The binder covers a broad surface of adenylate cyclase from Gammaproteobacteria. Its two helices lie against a hydrophobic strand and the adjoining loops, while its C-terminal tail reaches in among strands lined with nonpolar and charged side chains. Every structure and outcome here is computed by a prediction model, and none is measured.

Target: MHEHFRGKYEVELKFRIQDISAFRENLFSHHPESFVFENKENDIYYDSAEKALGRQNISMLLRRMAPSGIKLWIVKGPRTGRCEAVNIESCDMTDSMLKTLGFLPIFEVNKTRSIYFLDRFHITLDYIESLGHFVEISCMTEEEAELDILGEHCQDCALRLGLQMSNIETRSYRQLLGY

Starting binder: MKSLKEQMLEQNEQAFEEFFKFLKEAKKRGVSKETLEEFRDFFRQYQNDFFREFMKLTGEFFLIPSD

Predicted starting complex, target first:
Amino acid sequence: MHEHFRGKYEVELKFRIQDISAFRENLFSHHPESFVFENKENDIYYDSAEKALGRQNISMLLRRMAPSGIKLWIVKGPRTGRCEAVNIESCDMTDSMLKTLGFLPIFEVNKTRSIYFLDRFHITLDYIESLGHFVEISCMTEEEAELDILGEHCQDCALRLGLQMSNIETRSYRQLLGY
Amino acid sequence: MKSLKEQMLEQNEQAFEEFFKFLKEAKKRGVSKETLEEFRDFFRQYQNDFFREFMKLTGEFFLIPSD
Repeated sequence: MHEHFRGKYEVELKFRIQDISAFRENLFSHHPESFVFENKENDIYYDSAEKALGRQNISMLLRRMAPSGIKLWIVKGPRTGRCEAVNIESCDMTDSMLKTLGFLPIFEVNKTRSIYFLDRFHITLDYIESLGHFVEISCMTEEEAELDILGEHCQDCALRLGLQMSNIETRSYRQLLGY
Repeated sequence: MKSLKEQMLEQNEQAFEEFFKFLKEAKKRGVSKETLEEFRDFFRQYQNDFFREFMKLTGEFFLIPSD
């Protein structure tokens, strides 16, 4: 497994951005590895009717990406930063199995995302029609104990890329969209 | 000598740089918004084809679970 995809924990900083084109030009001056360009991501979140996962600080979703065709089953939580994913072959079959287990689709998030790698960091350029543009800086680790120091490293990376901490957004897209 | 993986990644970086230089120049020359979007659509498809082949060759899977 590629180093960028290794780990059970993720540190993530989200920034609101007004001029995505200027940010992209600055990012490219650092010669990042380009990975995914402007894929549409459809995320469907699942929970029980009683919201049992949410009460335990767990999020479960299926992500499908186009035109790449990448499909993921993602589980986040219950501990802060805990995040696991696996490639799946069929979102439709997985959806059917989740429904059999008593889970229901509770909301969805749609975004356009580009993904770049710079050193160990993942840089995503996101657009959500009702919210606008965002940049996320993240990295993964196997060690929960590293989350605090990796958070500092993500801040340093963001500052190096010209992002301002005053534009940080602490809410998830789910929260921003009212779910 | 560079590996095939390294050569593919370098080609992709060059393609990105040249594409965005091209878009910037096209915009300066007054190319319409609709035509600029057609150029982006072409590049988007090219990039996704590149990553599909890259993953086949390397056996790598894409597992970025970021929000």

Substitutions are always in the binder, and each mutant is built on and compared with the running best.

## Mutant 1

What do F20V and F62W do to binding? They are predicted to impair it. In the first helix, F20 rests on target R24, F28 and F37; in the tail, F62 nestles among target F5, F35, V36, M65, I70 and I115. Valine may underfill one site, or tryptophan crowd the other. The mutant has no reliable pose, so the starting design stays.

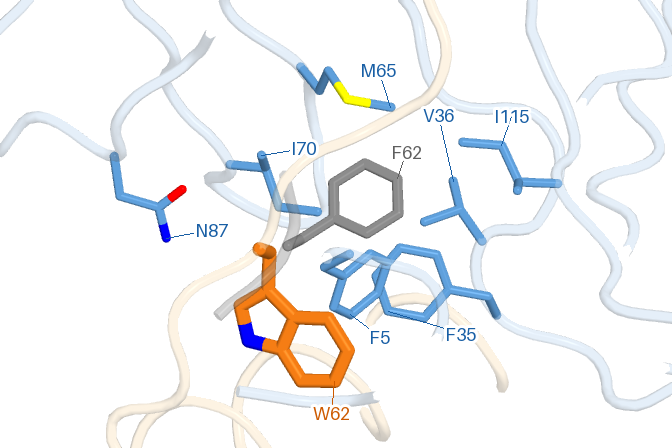
F62W near target F5, F35 and I115, with the old side chain gray, the new one orange and target residues blue. These views use one predicted model apiece and draw its polar contacts as dashes; some don't hold up in repeat predictions, and the text doesn't count them.

## Mutant 2

Should the pair R44S and D67Q be avoided? Yes, predicted binding drops, and both are discarded. R44, in the second helix, forms a salt bridge with target E38, and the terminal D67 forms one with target K14. Neutral replacements cannot keep these pairings, which may explain why the model cannot place this mutant confidently.

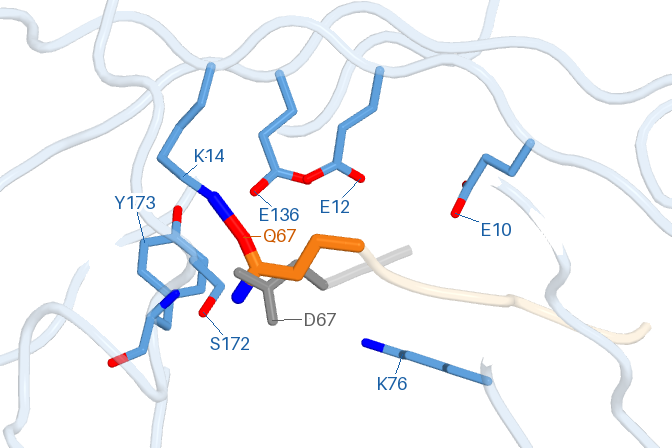
D67Q near target E12, K14 and Y173.

## Mutant 3

How do E13V and N48H affect affinity? Predicted affinity decreases, so neither is kept. E13, in the first helix, only grazes target H31, while N48, in the second, meets target P67 and S68. Histidine might fit that loop poorly, but with no dependable pose the cause is unclear.

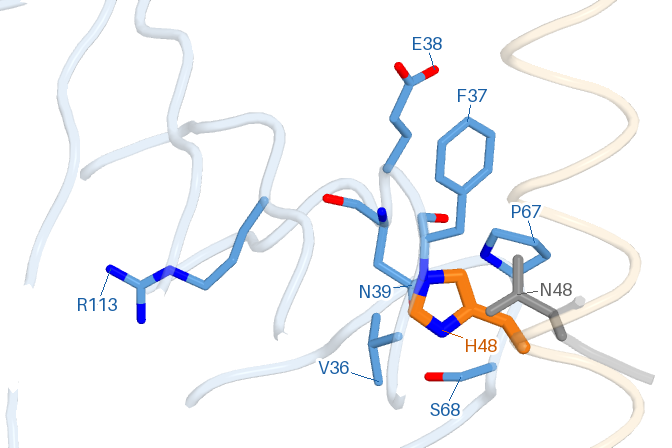
N48H, laid onto the earlier design's pose, near target P67 and S68.

## Mutant 4

Do R40A and I64R cost anything? Yes, modelled binding is lost in part, and the pose becomes uncertain. Alanine removes the second helix's salt bridge from R40 to target E38. Arginine brings charge where the tail's I64 lies against target F5, F117 and H122. Either could hurt, and both are dropped.

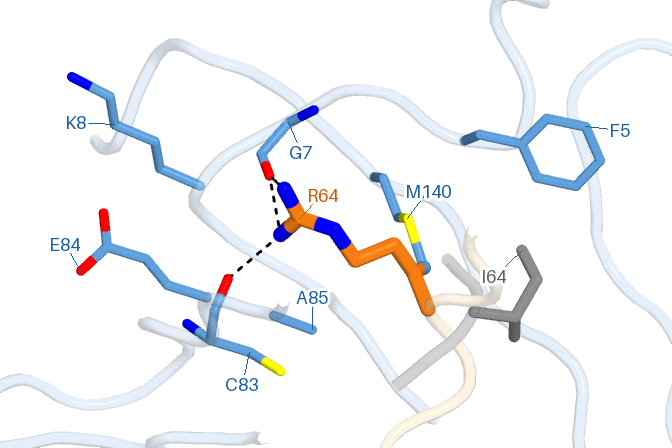
I64R near target F5, C83 and E84.

## Mutant 5

What do F43V and L63I do to binding? They are expected to impair it. F43, in the second helix, leans on target F37, which valine may not reach. Isoleucine moves a branch nearer the tail's backbone, where L63 meets target M1, A85, V86 and N87. No convincing pose emerges, and the running best stands.

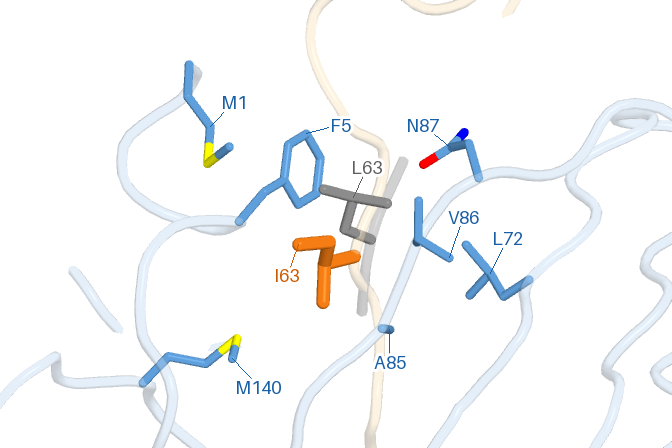
L63I near target A85, V86 and N87.

## Mutant 6

Should I64H with D67F be avoided? Yes, computed binding drops and the placement is unreliable, so neither stays. Histidine makes a hydrophobic contact more polar, while phenylalanine puts an uncharged ring where aspartate paired with target K14. Both look like chemical mismatches.

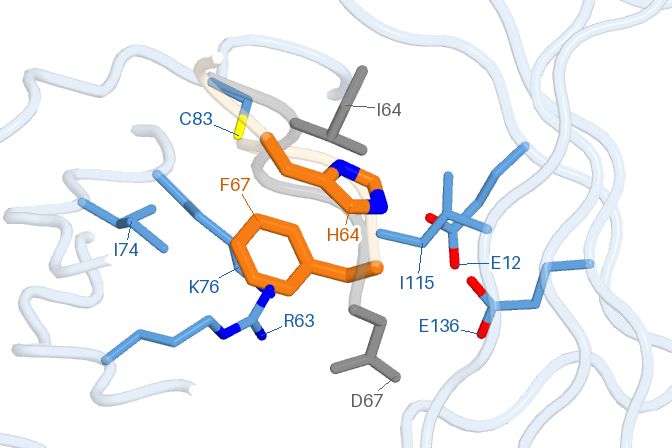
D67F and I64H near target E12, R63 and I115.

## Mutant 7

How do F61K and S66H affect affinity? Predicted affinity increases, making this the running best. In the tail, S66 hydrogen-bonded to target E10 and S138. H66 bonds to target E10, E12 and H122 and rests against S138 and M140, suggesting that a larger polar side chain fills this site better. K61 only brushes target N87, where F61 packed. Their separate contributions are unknown.

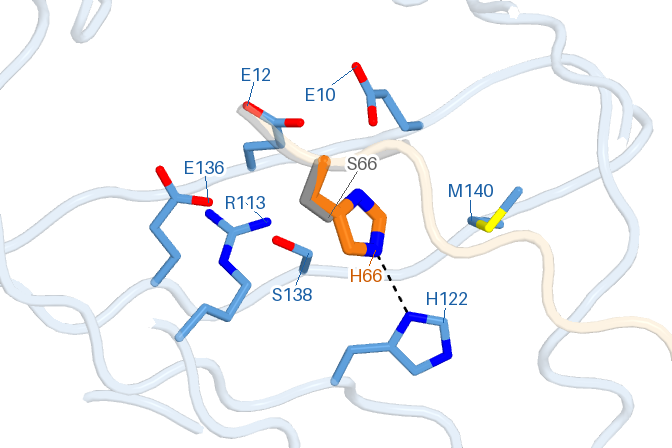
S66H near target E10, E12 and H122.

## Mutant 8

Do F16M, I64V and D67N cost anything? Yes, predicted binding falls sharply, with no trustworthy pose, and all are discarded. The first helix loses the ring lying on target F28, F37 and Y116, and position 64 shrinks beside target F5 and F117. Asparagine keeps aspartate's shape but lacks the charge that attracted target K14, one plausible cause.

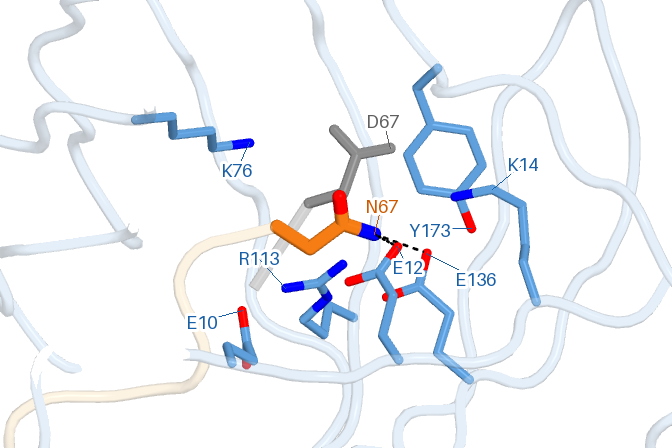
D67N near target E12, K14 and K76.

## Mutant 9

What do F20Y and L63T do to binding? They greatly enhance it in the model, and both carry forward. Y20 retains the ring's contacts with target R24, F28 and F37 and adds a hydrogen bond to E38. T63 gives up some of leucine's packing but bonds to the backbone of target F5. Each new hydroxyl finds a partner, which probably helps.

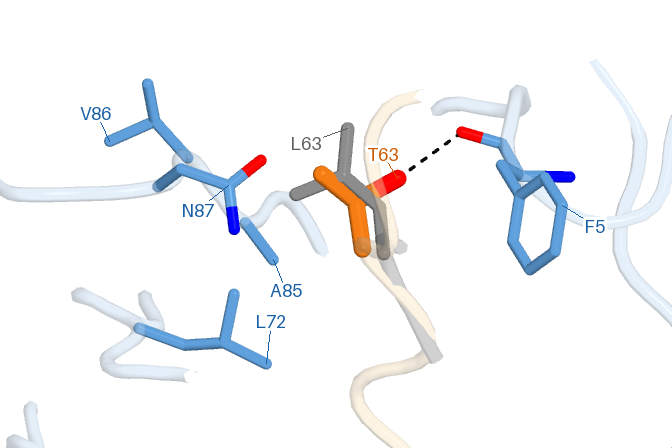
L63T near target F5 and A85.

## Mutant 10

Should F16V, F51M and M55L be avoided? No, together they boost predicted binding and become the running best. V16 keeps target F37 from phenylalanine's broader footprint. In the second helix, M51 keeps target F35, V36 and S68 but loses I70, and L55 still meets target F35. These reduced contacts do not explain the gain.

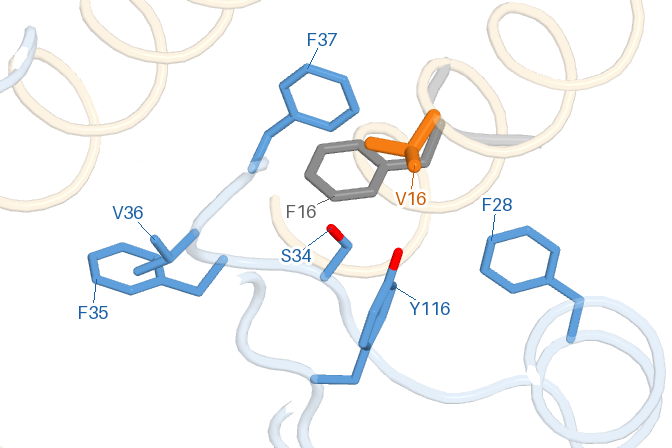
F16V near target F28, F37 and Y116.

## Mutant 11

How does D67Q alone affect affinity? Predicted affinity decreases steeply, so aspartate stays. D67 paired with target K14, touched S172 and Y173, and made backbone hydrogen bonds to target E12, R63, K111 and R113. Q67 only touches target E12 and bonds through its backbone to K76. Negative charge seems to anchor the tail despite nearby target glutamates, consistent with the earlier asparagine and phenylalanine mutants.

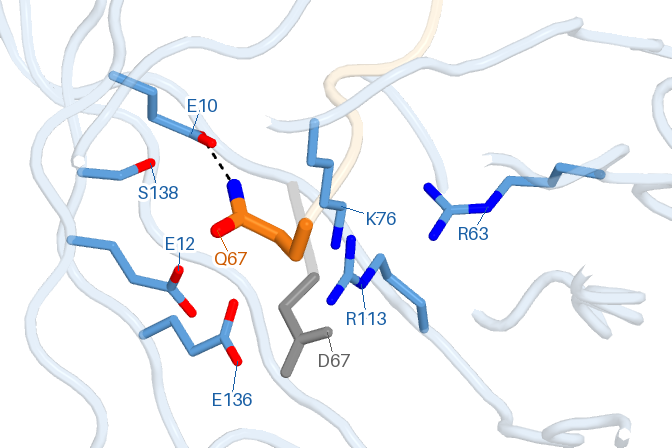
D67Q near target E12, R63 and K76.

## Mutant 12

Do E17D, L55A and I64V cost anything? Yes, a great deal of predicted binding, so none is kept. D17, in the first helix, still touches target F28. However, A55 lets go of target F35, and V64 keeps target F5 while losing F117 and H122. Thinner hydrophobic packing is a likely cause.

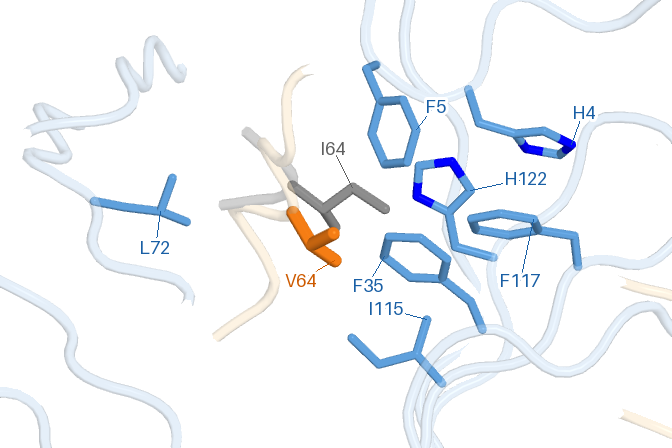
I64V near target F5, F117 and H122.

## Mutant 13

What does E13A do to binding? It is predicted to enhance it, giving a new running best. E13 now lies against target F28, P32 and S34; alanine sits against E33 and S34, and binder V16 regains target F28. A small side chain may let the helix settle closer. The earlier valine came with N48H, so it cannot be judged separately.

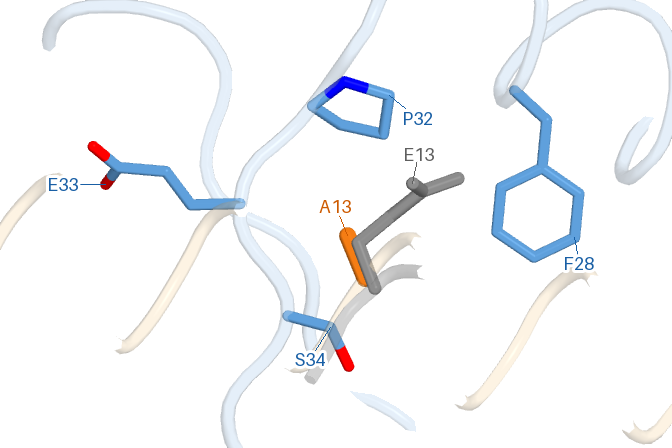
E13A near target P32, E33 and S34.

## Mutant 14

Should the combination of E10D, R44Y and E60D be avoided? Yes, modelled binding drops heavily, and it is set aside. Y44 touches target F37 and E38 but loses arginine's salt bridge and hydrogen bond to E38, a plausible penalty. D10, in the first helix, remains near the like charge of target E33. In the tail, D60 hardly reaches target F5, where E60 rested.

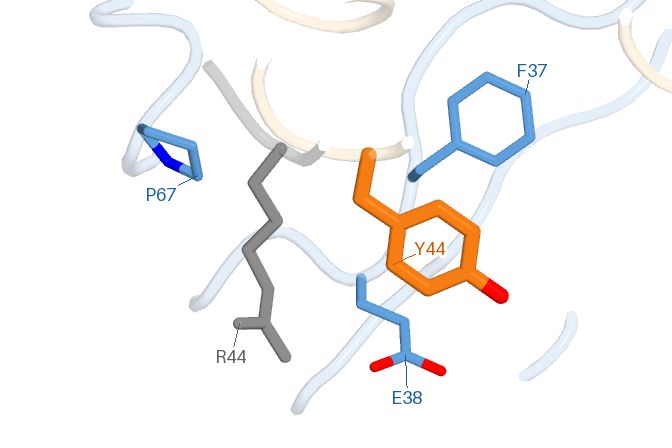
R44Y near target F37, E38 and P67.

## Mutant 15

How do F62Y and P65A affect affinity? There is no discernible predicted effect, and the running best stays. Y62 keeps phenylalanine's contacts except target I115. Further along the tail, A65 retains target I74, loses C83 and M140, and gains a backbone hydrogen bond to K76. Gains and losses may cancel.

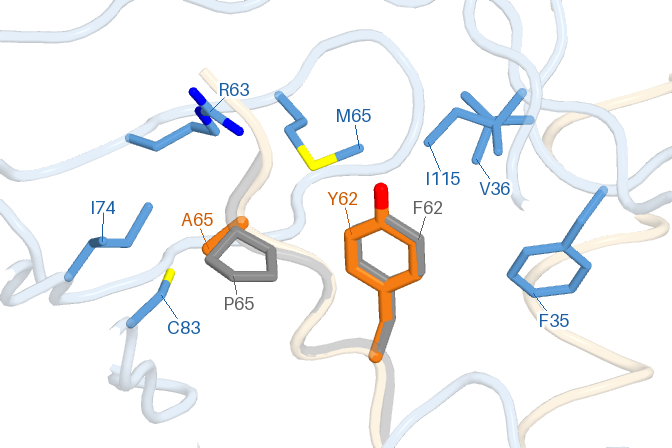
F62Y and P65A near target F35, M65 and I74.

## What the target wants

The best design is mutant 13, carrying E13A, F16V, F20Y, F51M, M55L, F61K, L63T and S66H. It has a confidently modelled interface and is predicted to bind far better than the start.

Final binder: MKSLKEQMLEQNAQAVEEFYKFLKEAKKRGVSKETLEEFRDFFRQYQNDFMREFLKLTGEKFTIPHD

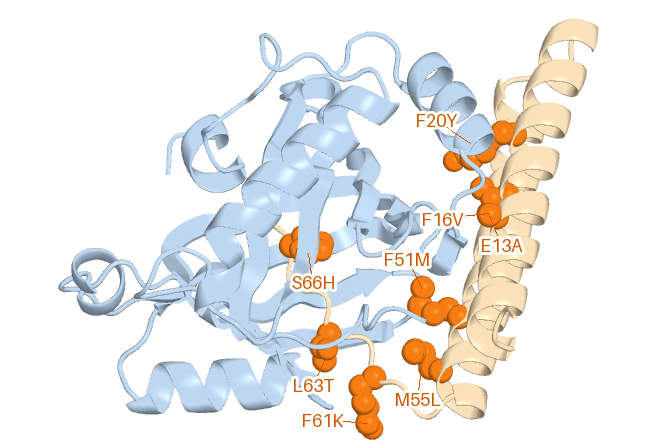
The final complex, with the target pale blue, the binder pale orange and side chains that differ from the start as orange spheres.

Along the binder's helices, the predictions favor hydrophobic side chains at 16, 43, 51 and 55 to cover target F35, V36 and F37, and alanine at 13. Tyrosine at 20 and arginines at 40 and 44 suit target E38.

In the tail, they favor an aromatic ring at 62, threonine at 63, isoleucine at 64, histidine at 66 and aspartate at 67. Most of these preferences come from combined substitutions; only A13 and D67 are supported by single changes. The predictions argue most clearly against neutralizing D67, and more tentatively against replacing R44 or I64, or shrinking L55.